# Nanobody designs against the CRISPR-associated protein Cas2

Target, Cas2 from unclassified Gammaproteobacteria: MKYAVVINLDYSSHPQALLGRLWQDIKHGMEEAGFARDGRCFTIQLPREQACALARSVMEQLAAQSEYHAHHIHSYLKDFYGYDVSATTNLLVAPLDGIVVRQERED

Starting nanobody, numbered sequentially along the chain: QVQLQESGGGLVQPGGSLTLSCAASGYISRNRIMGWFRQAPGKENEGVAAILAALGSTTYADSVKGRFTISRDNAKDTVYLRMNSLKPEDTAIYYCASFNVREKFSGDAKYWGQGTQVTVSS

Folding the sequences together gives this model.
């Protein structure tokens, strides 16, 4: 099972220097927890509940740092959501003739 | 740089019990997995037990389920392996390691201890 967590910061409402540091800390904390990153999308081979709990744990750990604590870390977030990637379709590749793609197979 | 140090190994009779400890020299995030591996002479390393404190989850090799218990004291950055009903096939060097979910699949743990010998013999 593979799960994705998307994290976008609210660059329109906060100082860029602070958000730049926060983004580096987010990347580091998510990578240390075992997420792979592609831009703002972090993926992990865990079920939904475990992936979400782990991503929340990363953010809780960051929220305890003094420079983020005073501003409530979630107030810097534009998006913090997850979705199940096990049924995704790669639209850069045309469907292969005569091949049936089964959507219920798991990793 | 964090160092891991195992202790508590030794010689024990079959059916006996032993508790291994793994102390970290510094902070290891609760979002990382802590685990025990073992290597018997002439055999590959095998995973024994792992704990991910952030999720409150543990895993065990089938060969040790019901006999071994892993636990973590986050206040002391220490991980334990309580081993009961020991068998001669449990004889090995036991290693403590720290890794994340991706490192678990690749087999490349970020931090390793030096190992502690456990010998189960009459």
């Amino acid at each position: 099972m593979k799960y994705a967590v998307v994290i976008n910061l609210d660059y329109s409402s906060h100082p860029q220097a602070l958000l730049g540091r926060l983004w580096q800390d987010i990347k580091h904390g998510m990578e240390e927890a075992g997420f792979a990153r592609d831009g703002r999308c972090f993926t992990i081979q865990l079920p939904r509940e475990q992936a979400c709990a782990l991503a929340r744990s990363v953010m809780e750990q960051l929220a305890a740092q003094s420079e983020y604590h005073a501003h409530h870390i979630h107030s810097y977030l534009k998006d913090f959501y997850g979705y199940d990637v096990s049924a995704t379709t790669n639209l850069l590749v045309a469907p292969l003739d005569g091949i049936v793609v089964r959507q219920e197979r798991e990793d | 740089q964090v160092q891991l140090q195992e202790s508590g190994g030794g010689l024990v009779q079959p059916g006996g019990s032993l508790t291994l400890s793994c102390a970290a020299s510094g902070y290891i995030s609760r979002n990382r997995i802590m685990g025990w591996f073992r290597q018997a002479p002439g055999k590959e390393n095998e995973g024994v037990a792992a704990i991910l404190a952030a999720l409150g989850s543990t895993t065990y090799a089938d060969s040790v389920k019901g006999r071994f218990t892993i636990s973590r004291d986050n206040a002391k950055d220490t991980v334990y392996l309580r081993m009961n009903s020991l068998k001669p096939e449990d004889t090995a060097i036991y290693y403590c390691a720290s890794f994340n979910v991706r490192e678990k699949f690749s087999g490349d743990a970020k931090y390793w201890g030096q190992g502690t010998q456990v010998t189960v013999s009459s």

Every structure and effect described here was predicted by computation, not measured.

## 1. N31F, T58I, N100T

The binder's N31, in CDR1, lay against target A33, L54, S57 and V58 and hydrogen-bonded to S57 and Q61. Its T58, in CDR2, had no steady contact, while N100, in CDR3, touched target E32, A33 and G34 and hydrogen-bonded to the E31 and E32 backbone. Swapping all three gave a large predicted loss, with no reliable pose. Removing both asparagines' hydrogen bonds may have been too costly.

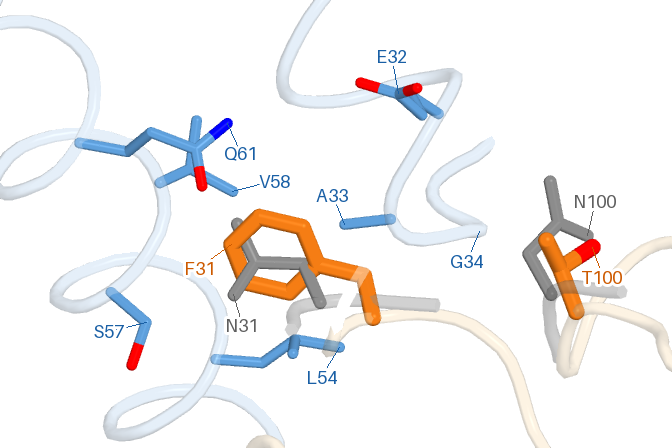
N31F and N100T near target E32, A33, G34, S57 and Q61, with old side chains gray, new ones orange and target residues blue. Each close-up shows one of several predicted models, with close polar atoms joined by dashes; some don't hold up in repeat predictions, and the text doesn't count them.

## 2. R32H, N100T

This design paired the N100 swap with histidine at binder R32, a CDR1 residue that formed a salt bridge with target E32. Predicted affinity decreased sharply, and the complex could not be placed confidently. Histidine, shorter and mostly neutral, probably could not keep the bridge.

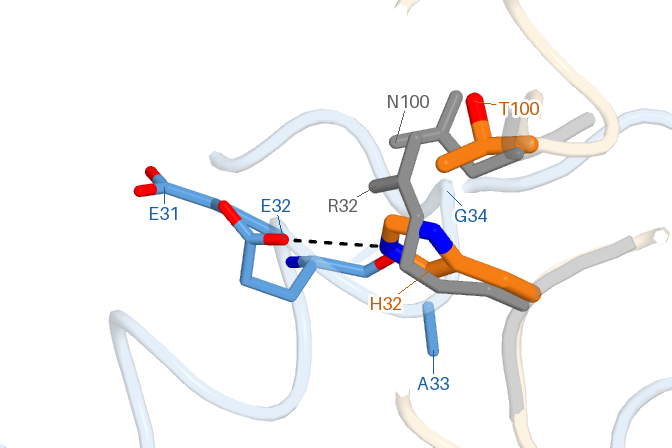
N100T and R32H beside target E31, E32, A33 and G34.

## 3. S29A, R32K

In CDR1, S29 hydrogen-bonded to target Q61 and R32 paired with target E32. Alanine and lysine there brought a large predicted loss and an uncertain pose. Lysine kept the charge, so arginine's geometry may have mattered, though the missing serine hydroxyl could also have contributed.

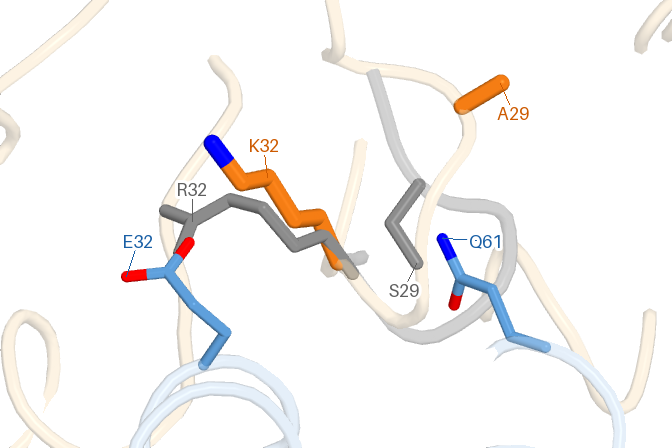
R32K and S29A overlaid on the earlier pose, with target E32 and Q61.

## 4. N31D, L55I

Aspartate replaced the binder's N31, which bonded to target S57 and Q61, and isoleucine replaced L55, which rested on target Q50, A53 and L54 from CDR2. Predicted affinity fell steeply, and no dependable pose emerged. A charge beside nonpolar target A33 and V58, or altered branching against the helix, could explain it.

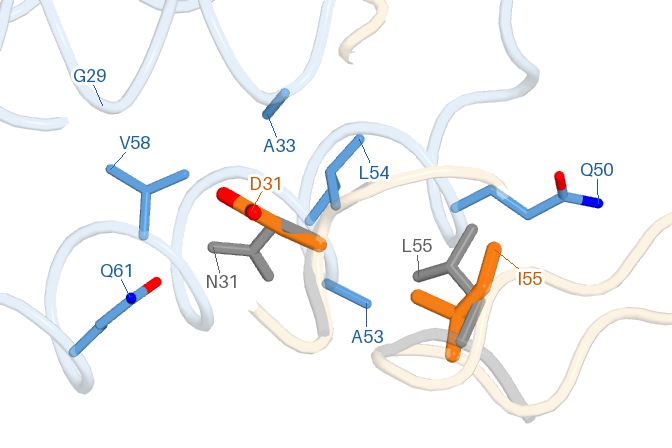
N31D and L55I overlaid on the earlier pose, near target A33, Q50, L54, V58 and Q61.

## 5. L55Q, N100H, R102F

These swaps altered the binder's L55 on the target helix, N100 at the E31 and E32 backbone, and R102, which reached from CDR3 to target G34 and A36. The predicted loss was large. With three contacts changed and no trustworthy pose, the cause remained open.

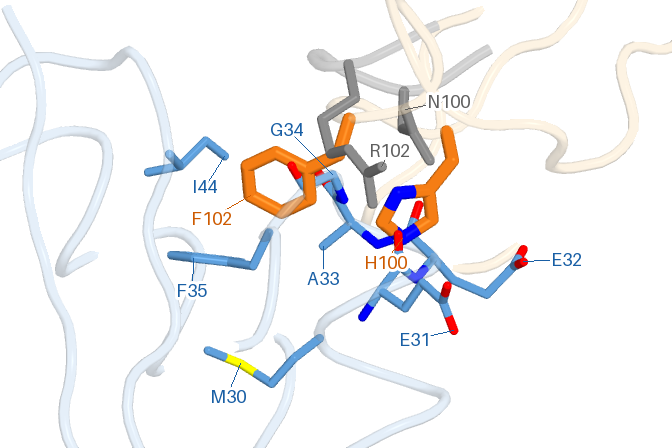
N100H and R102F overlaid on the earlier pose, along target M30 to F35.

## 6. S29D, R102P

The binder's S29, bonded to target Q61, became aspartate, and R102, against target G34 and A36, became proline. Predicted affinity decreased greatly, leaving the pose unresolved. Proline may have distorted CDR3, and both swaps made the binder more negative near an acidic target patch.

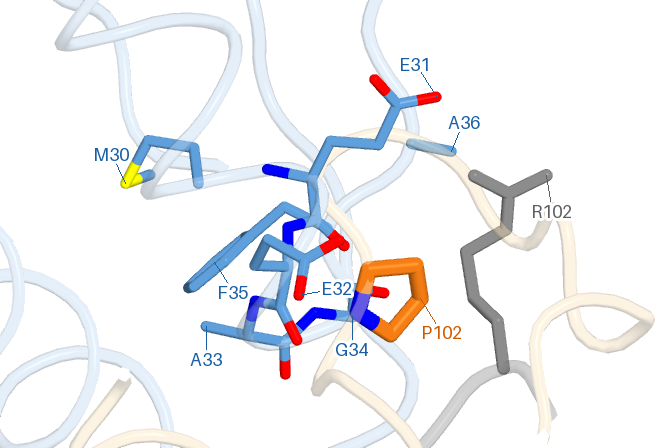
R102P overlaid on the earlier pose, along target M30 to A36.

## 7. S57L, N100T

Leucine replaced the binder's S57, a CDR2 residue with no steady contact, and threonine again replaced the backbone-bonding N100. A predicted loss followed. Binder L57 reached target Q50, while N31 stopped packing against target S57. T100 still touched target A33 and G34 but made neither backbone hydrogen bond, the likeliest cost.

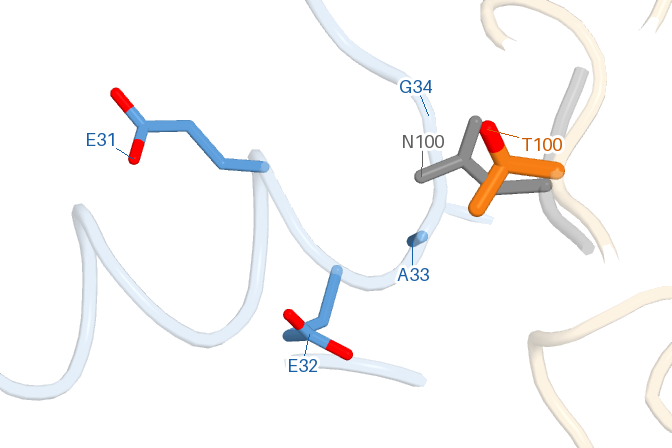
N100T beside target E31, E32, A33 and G34.

## 8. Y27T, N100S, R102W

The binder's Y27, in CDR1, hydrogen-bonded to target Q61, while N100 and R102 covered the stretch from target E31 to A36. The three swaps produced a large predicted loss and no credible pose. Threonine and serine may have been too short to preserve the hydrogen bonds.

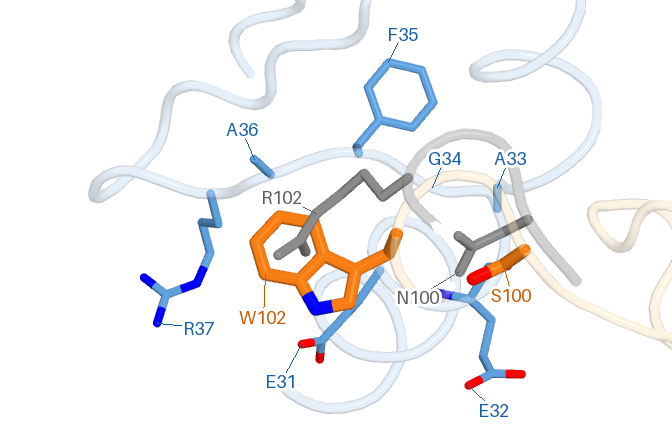
R102W and N100S overlaid on the earlier pose, along target E31 to R37.

## 9. S29Q, L52W

Glutamine replaced the binder's S29, bonded to target Q61, and tryptophan replaced L52, which had no steady contact from CDR2. Predicted affinity increased, and this design became the current lead. Q29 only grazed target H28, G29, E32 and Q61, whereas W52 settled against target L46 and L54, as binder V101 lost contact with L46. Covering two leucines with a broad ring was the likelier benefit, though neither swap was tried alone.

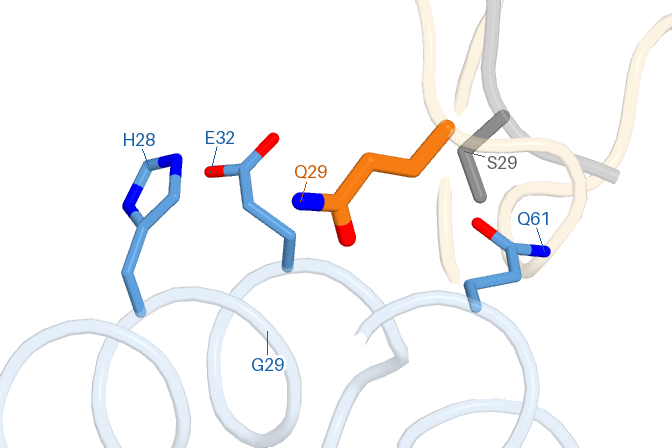
S29Q near target H28, G29, E32 and Q61.

## 10. R30K, N100I, R102N

In the current lead, CDR1's R30 lay against target Q61, N100 bonded to the target backbone, and R102 touched target G34 and A36. Swapping them caused a large predicted loss, with no settled pose. Isoleucine's side chain cannot hydrogen-bond, which plausibly loosened CDR3.

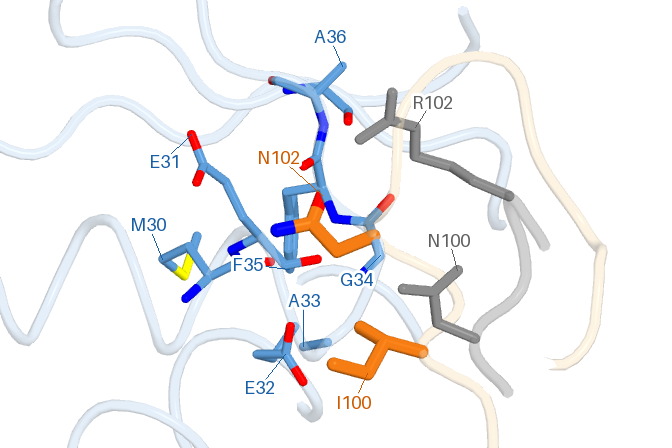
N100I and R102N overlaid on the earlier pose, along target M30 to A36.

## 11. R30L, S57L

Leucines replaced the binder's R30, against target Q61, and S57, which lacked a steady partner. The result was a predicted gain, making this the current lead. L30 kept the Q61 contact and L57 brushed target Q50, changes too small to explain the gain. S57L's success in this pairing pointed further toward N100T as the problem in design 7.

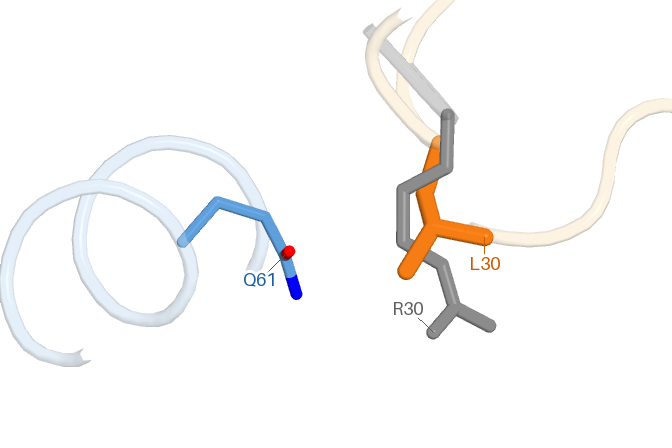
R30L beside target Q61.

## 12. Q29K, L30N

The binder's Q29 by then had no steady contact, and L30 rested on target Q61. With lysine and asparagine in their places, predicted affinity decreased. K29 only skimmed Q61, as N30 did target S57 and Q61, suggesting that leucine's firmer packing had been useful.

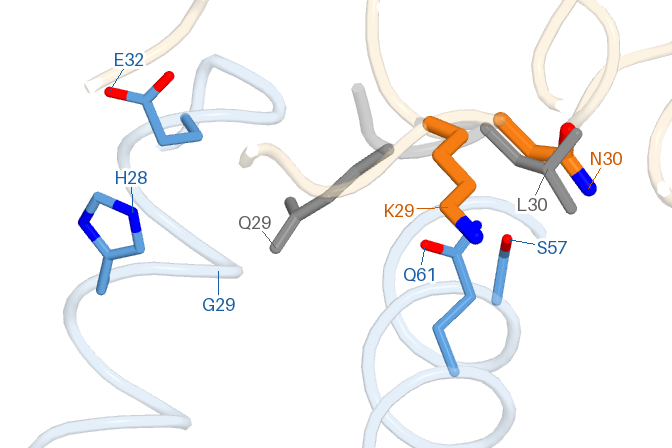
L30N and Q29K near target H28, G29, E32, S57 and Q61.

## 13. L30W, N100K

Tryptophan replaced the binder's L30 at target Q61, and lysine replaced N100 at the target's E31 and E32 backbone. The predicted loss was large and the pose unreliable. Despite the nearby acids, lysine was probably a poor substitute for a short amide, although tryptophan's bulk may also have hurt.

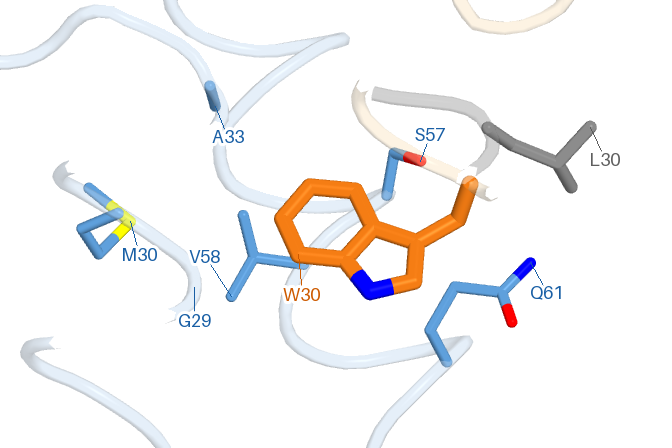
L30W near target G29, A33, S57, V58 and Q61.

## 14. L30D, L57F

This design swapped two binder leucines, L30 on target Q61 and L57 at the edge of target Q50. Predicted affinity dropped. D30 retained only a faint Q61 contact and F57 found no steady partner, so reduced packing was a plausible cause.

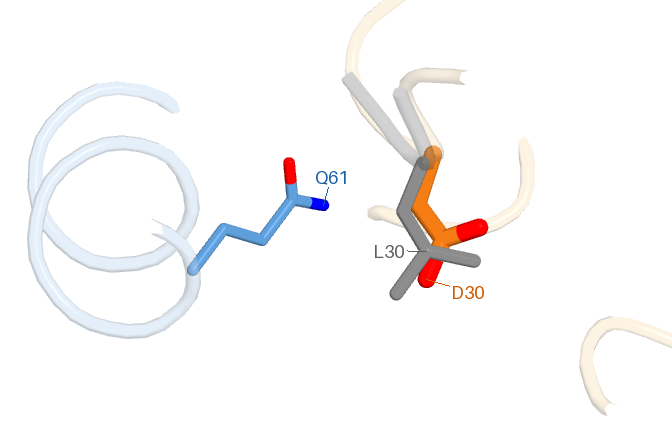
L30D beside target Q61.

## 15. L30Q, R102K

Glutamine replaced the binder's L30, against target Q61, and lysine replaced R102, against target G34 and A36. The pair gave a predicted loss. Q30 kept its contact, but K102 touched only G34, hinting that arginine's reach toward A36 mattered beyond its charge.

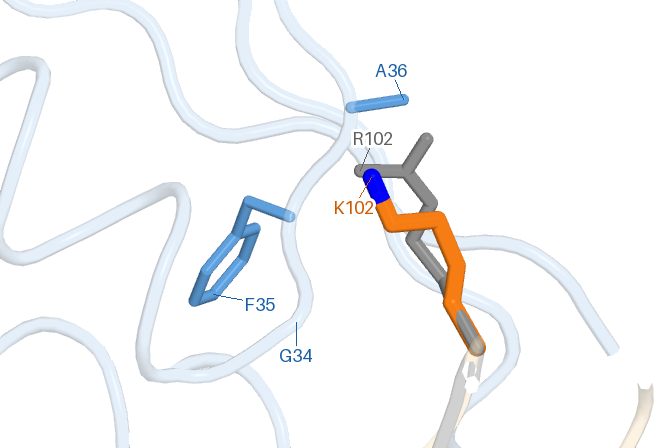
R102K beside target G34, F35 and A36.

## 16. L30F, K110E, Y111L

The binder's L30 touched target Q61, while two CDR3 residues held target E32, K110 by a salt bridge and Y111 by a hydrogen bond. After these swaps, predicted affinity decreased sharply and no pose was convincing. E110 likely turned attraction into repulsion, and L111 had no hydroxyl to offer.

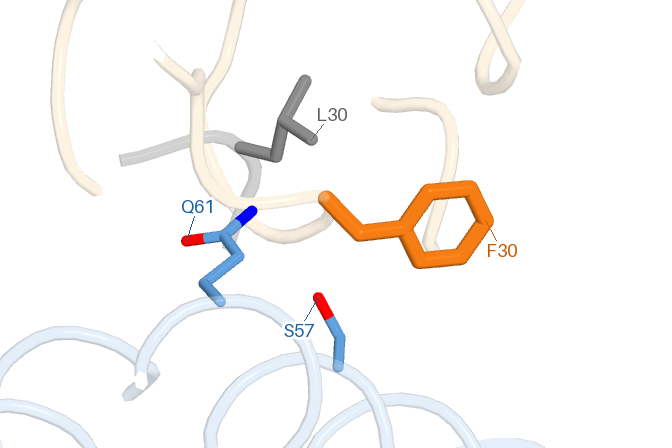
L30F beside target S57 and Q61.

## 17. Y27W, N31F, G56D

Neither Y27 nor CDR2's G56 had a steady contact in the current lead, while N31 touched target A33, L54, S57 and V58 and bonded to S57. The three swaps yielded a predicted gain and became the current lead. W27 spread across target G29, Q61, L62 and Q65, and F31 across G29, E32, A33, V58 and Q61. D56 found no steady partner, and binder N100 lost its bond to the target's E31 backbone.

The two rings probably helped by covering the surface between two target helices. N31F had also appeared in design 1, so its outcome evidently depended on the surrounding residues.

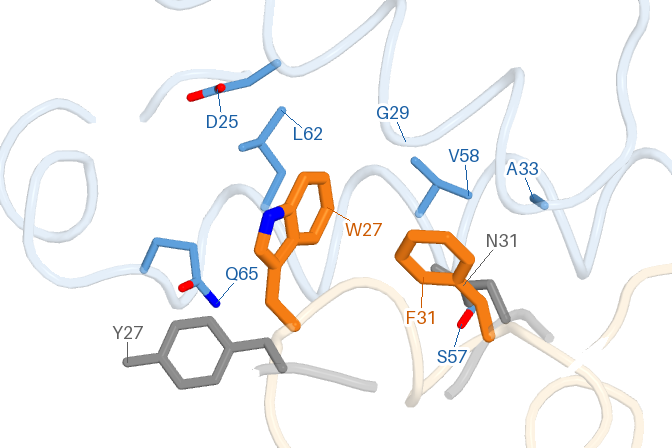
N31F and Y27W near target G29, A33, V58, L62 and Q65.

## 18. W52M, L55W

In CDR2, W52 covered target L46 and L54, and L55 lay on target Q50, A53 and L54. Methionine and tryptophan there led to a predicted loss. M52 only brushed L54, while W55 touched L46 and Q50 and bonded to the Q50 backbone. Binder Y111 gained packing on target E32, but the additions apparently did not repay the thinner coverage of A53 and L54.

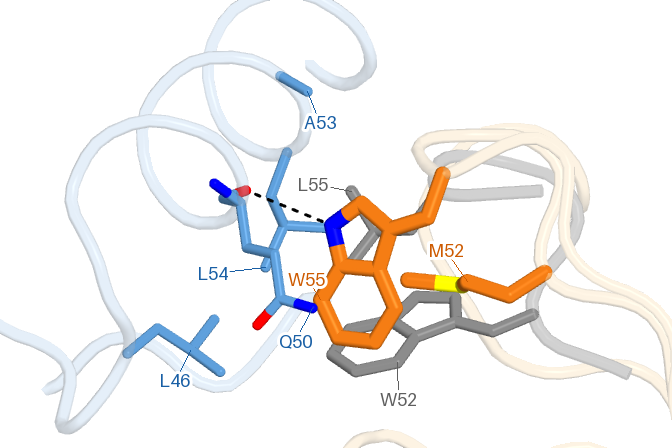
L55W and W52M near target L46, Q50, A53 and L54.

## 19. L30Y, A54V

Tyrosine replaced the binder's L30 at target Q61, and valine replaced CDR2's A54, which lightly touched target L54 and S57. Predicted affinity was essentially unchanged, and the current lead stayed. Y30 kept the Q61 contact and V54 pressed on target S57, but binder L55 lost target A53 and L54, so the effects may have cancelled.

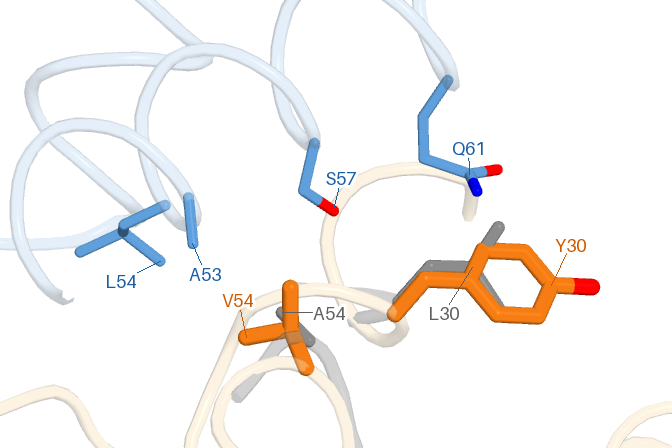
A54V and L30Y near target A53, L54, S57 and Q61.

## The final design

Design 17 was the best overall, a large predicted gain over the start with a confidently modelled interface. It carried Y27W, S29Q, R30L, N31F, L52W, G56D and S57L.

Final nanobody: QVQLQESGGGLVQPGGSLTLSCAASGWIQLFRIMGWFRQAPGKENEGVAAIWAALDLTTYADSVKGRFTISRDNAKDTVYLRMNSLKPEDTAIYYCASFNVREKFSGDAKYWGQGTQVTVSS

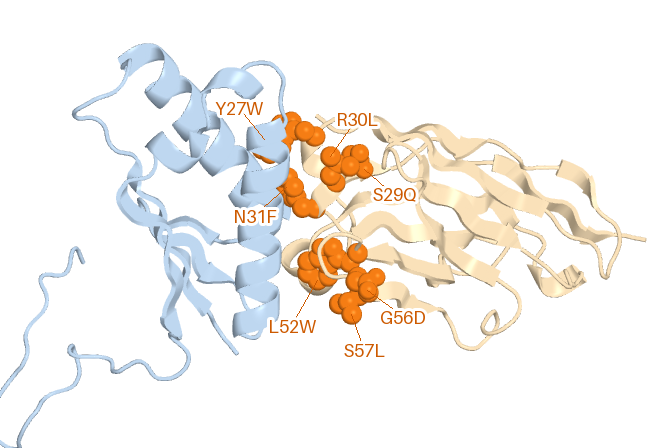
The final complex, with the target pale blue, the binder pale orange and the swapped side chains as orange spheres.

## What the predictions favored

The predictions favored large nonpolar side chains over the target's helices. Binder W27 and F31 covered the surface around target G29, A33, V58, Q61 and L62, while W52 and L55 covered L46, Q50, A53 and L54. Binder V101 added contact with target I44. At binder position 30, leucine suited target Q61, and tyrosine was tolerated alongside A54V.

Target E32 called for positive charges and hydrogen-bond donors, supplied by binder R32, K110 and Y111, although binder E103 remained close by with a like charge. The adjoining target backbone favored asparagine at 100, bonded to E32, and arginine at 102, bonded to F35 and lying over G34 and A36.

Every design that swapped binder R32, L55, N100, R102 or K110 showed a predicted loss, though no swap was tried alone. The predictions therefore favored keeping those residues, and avoiding added negative charge near target E32, short polar side chains at binder position 30, and swaps that uncovered target L54.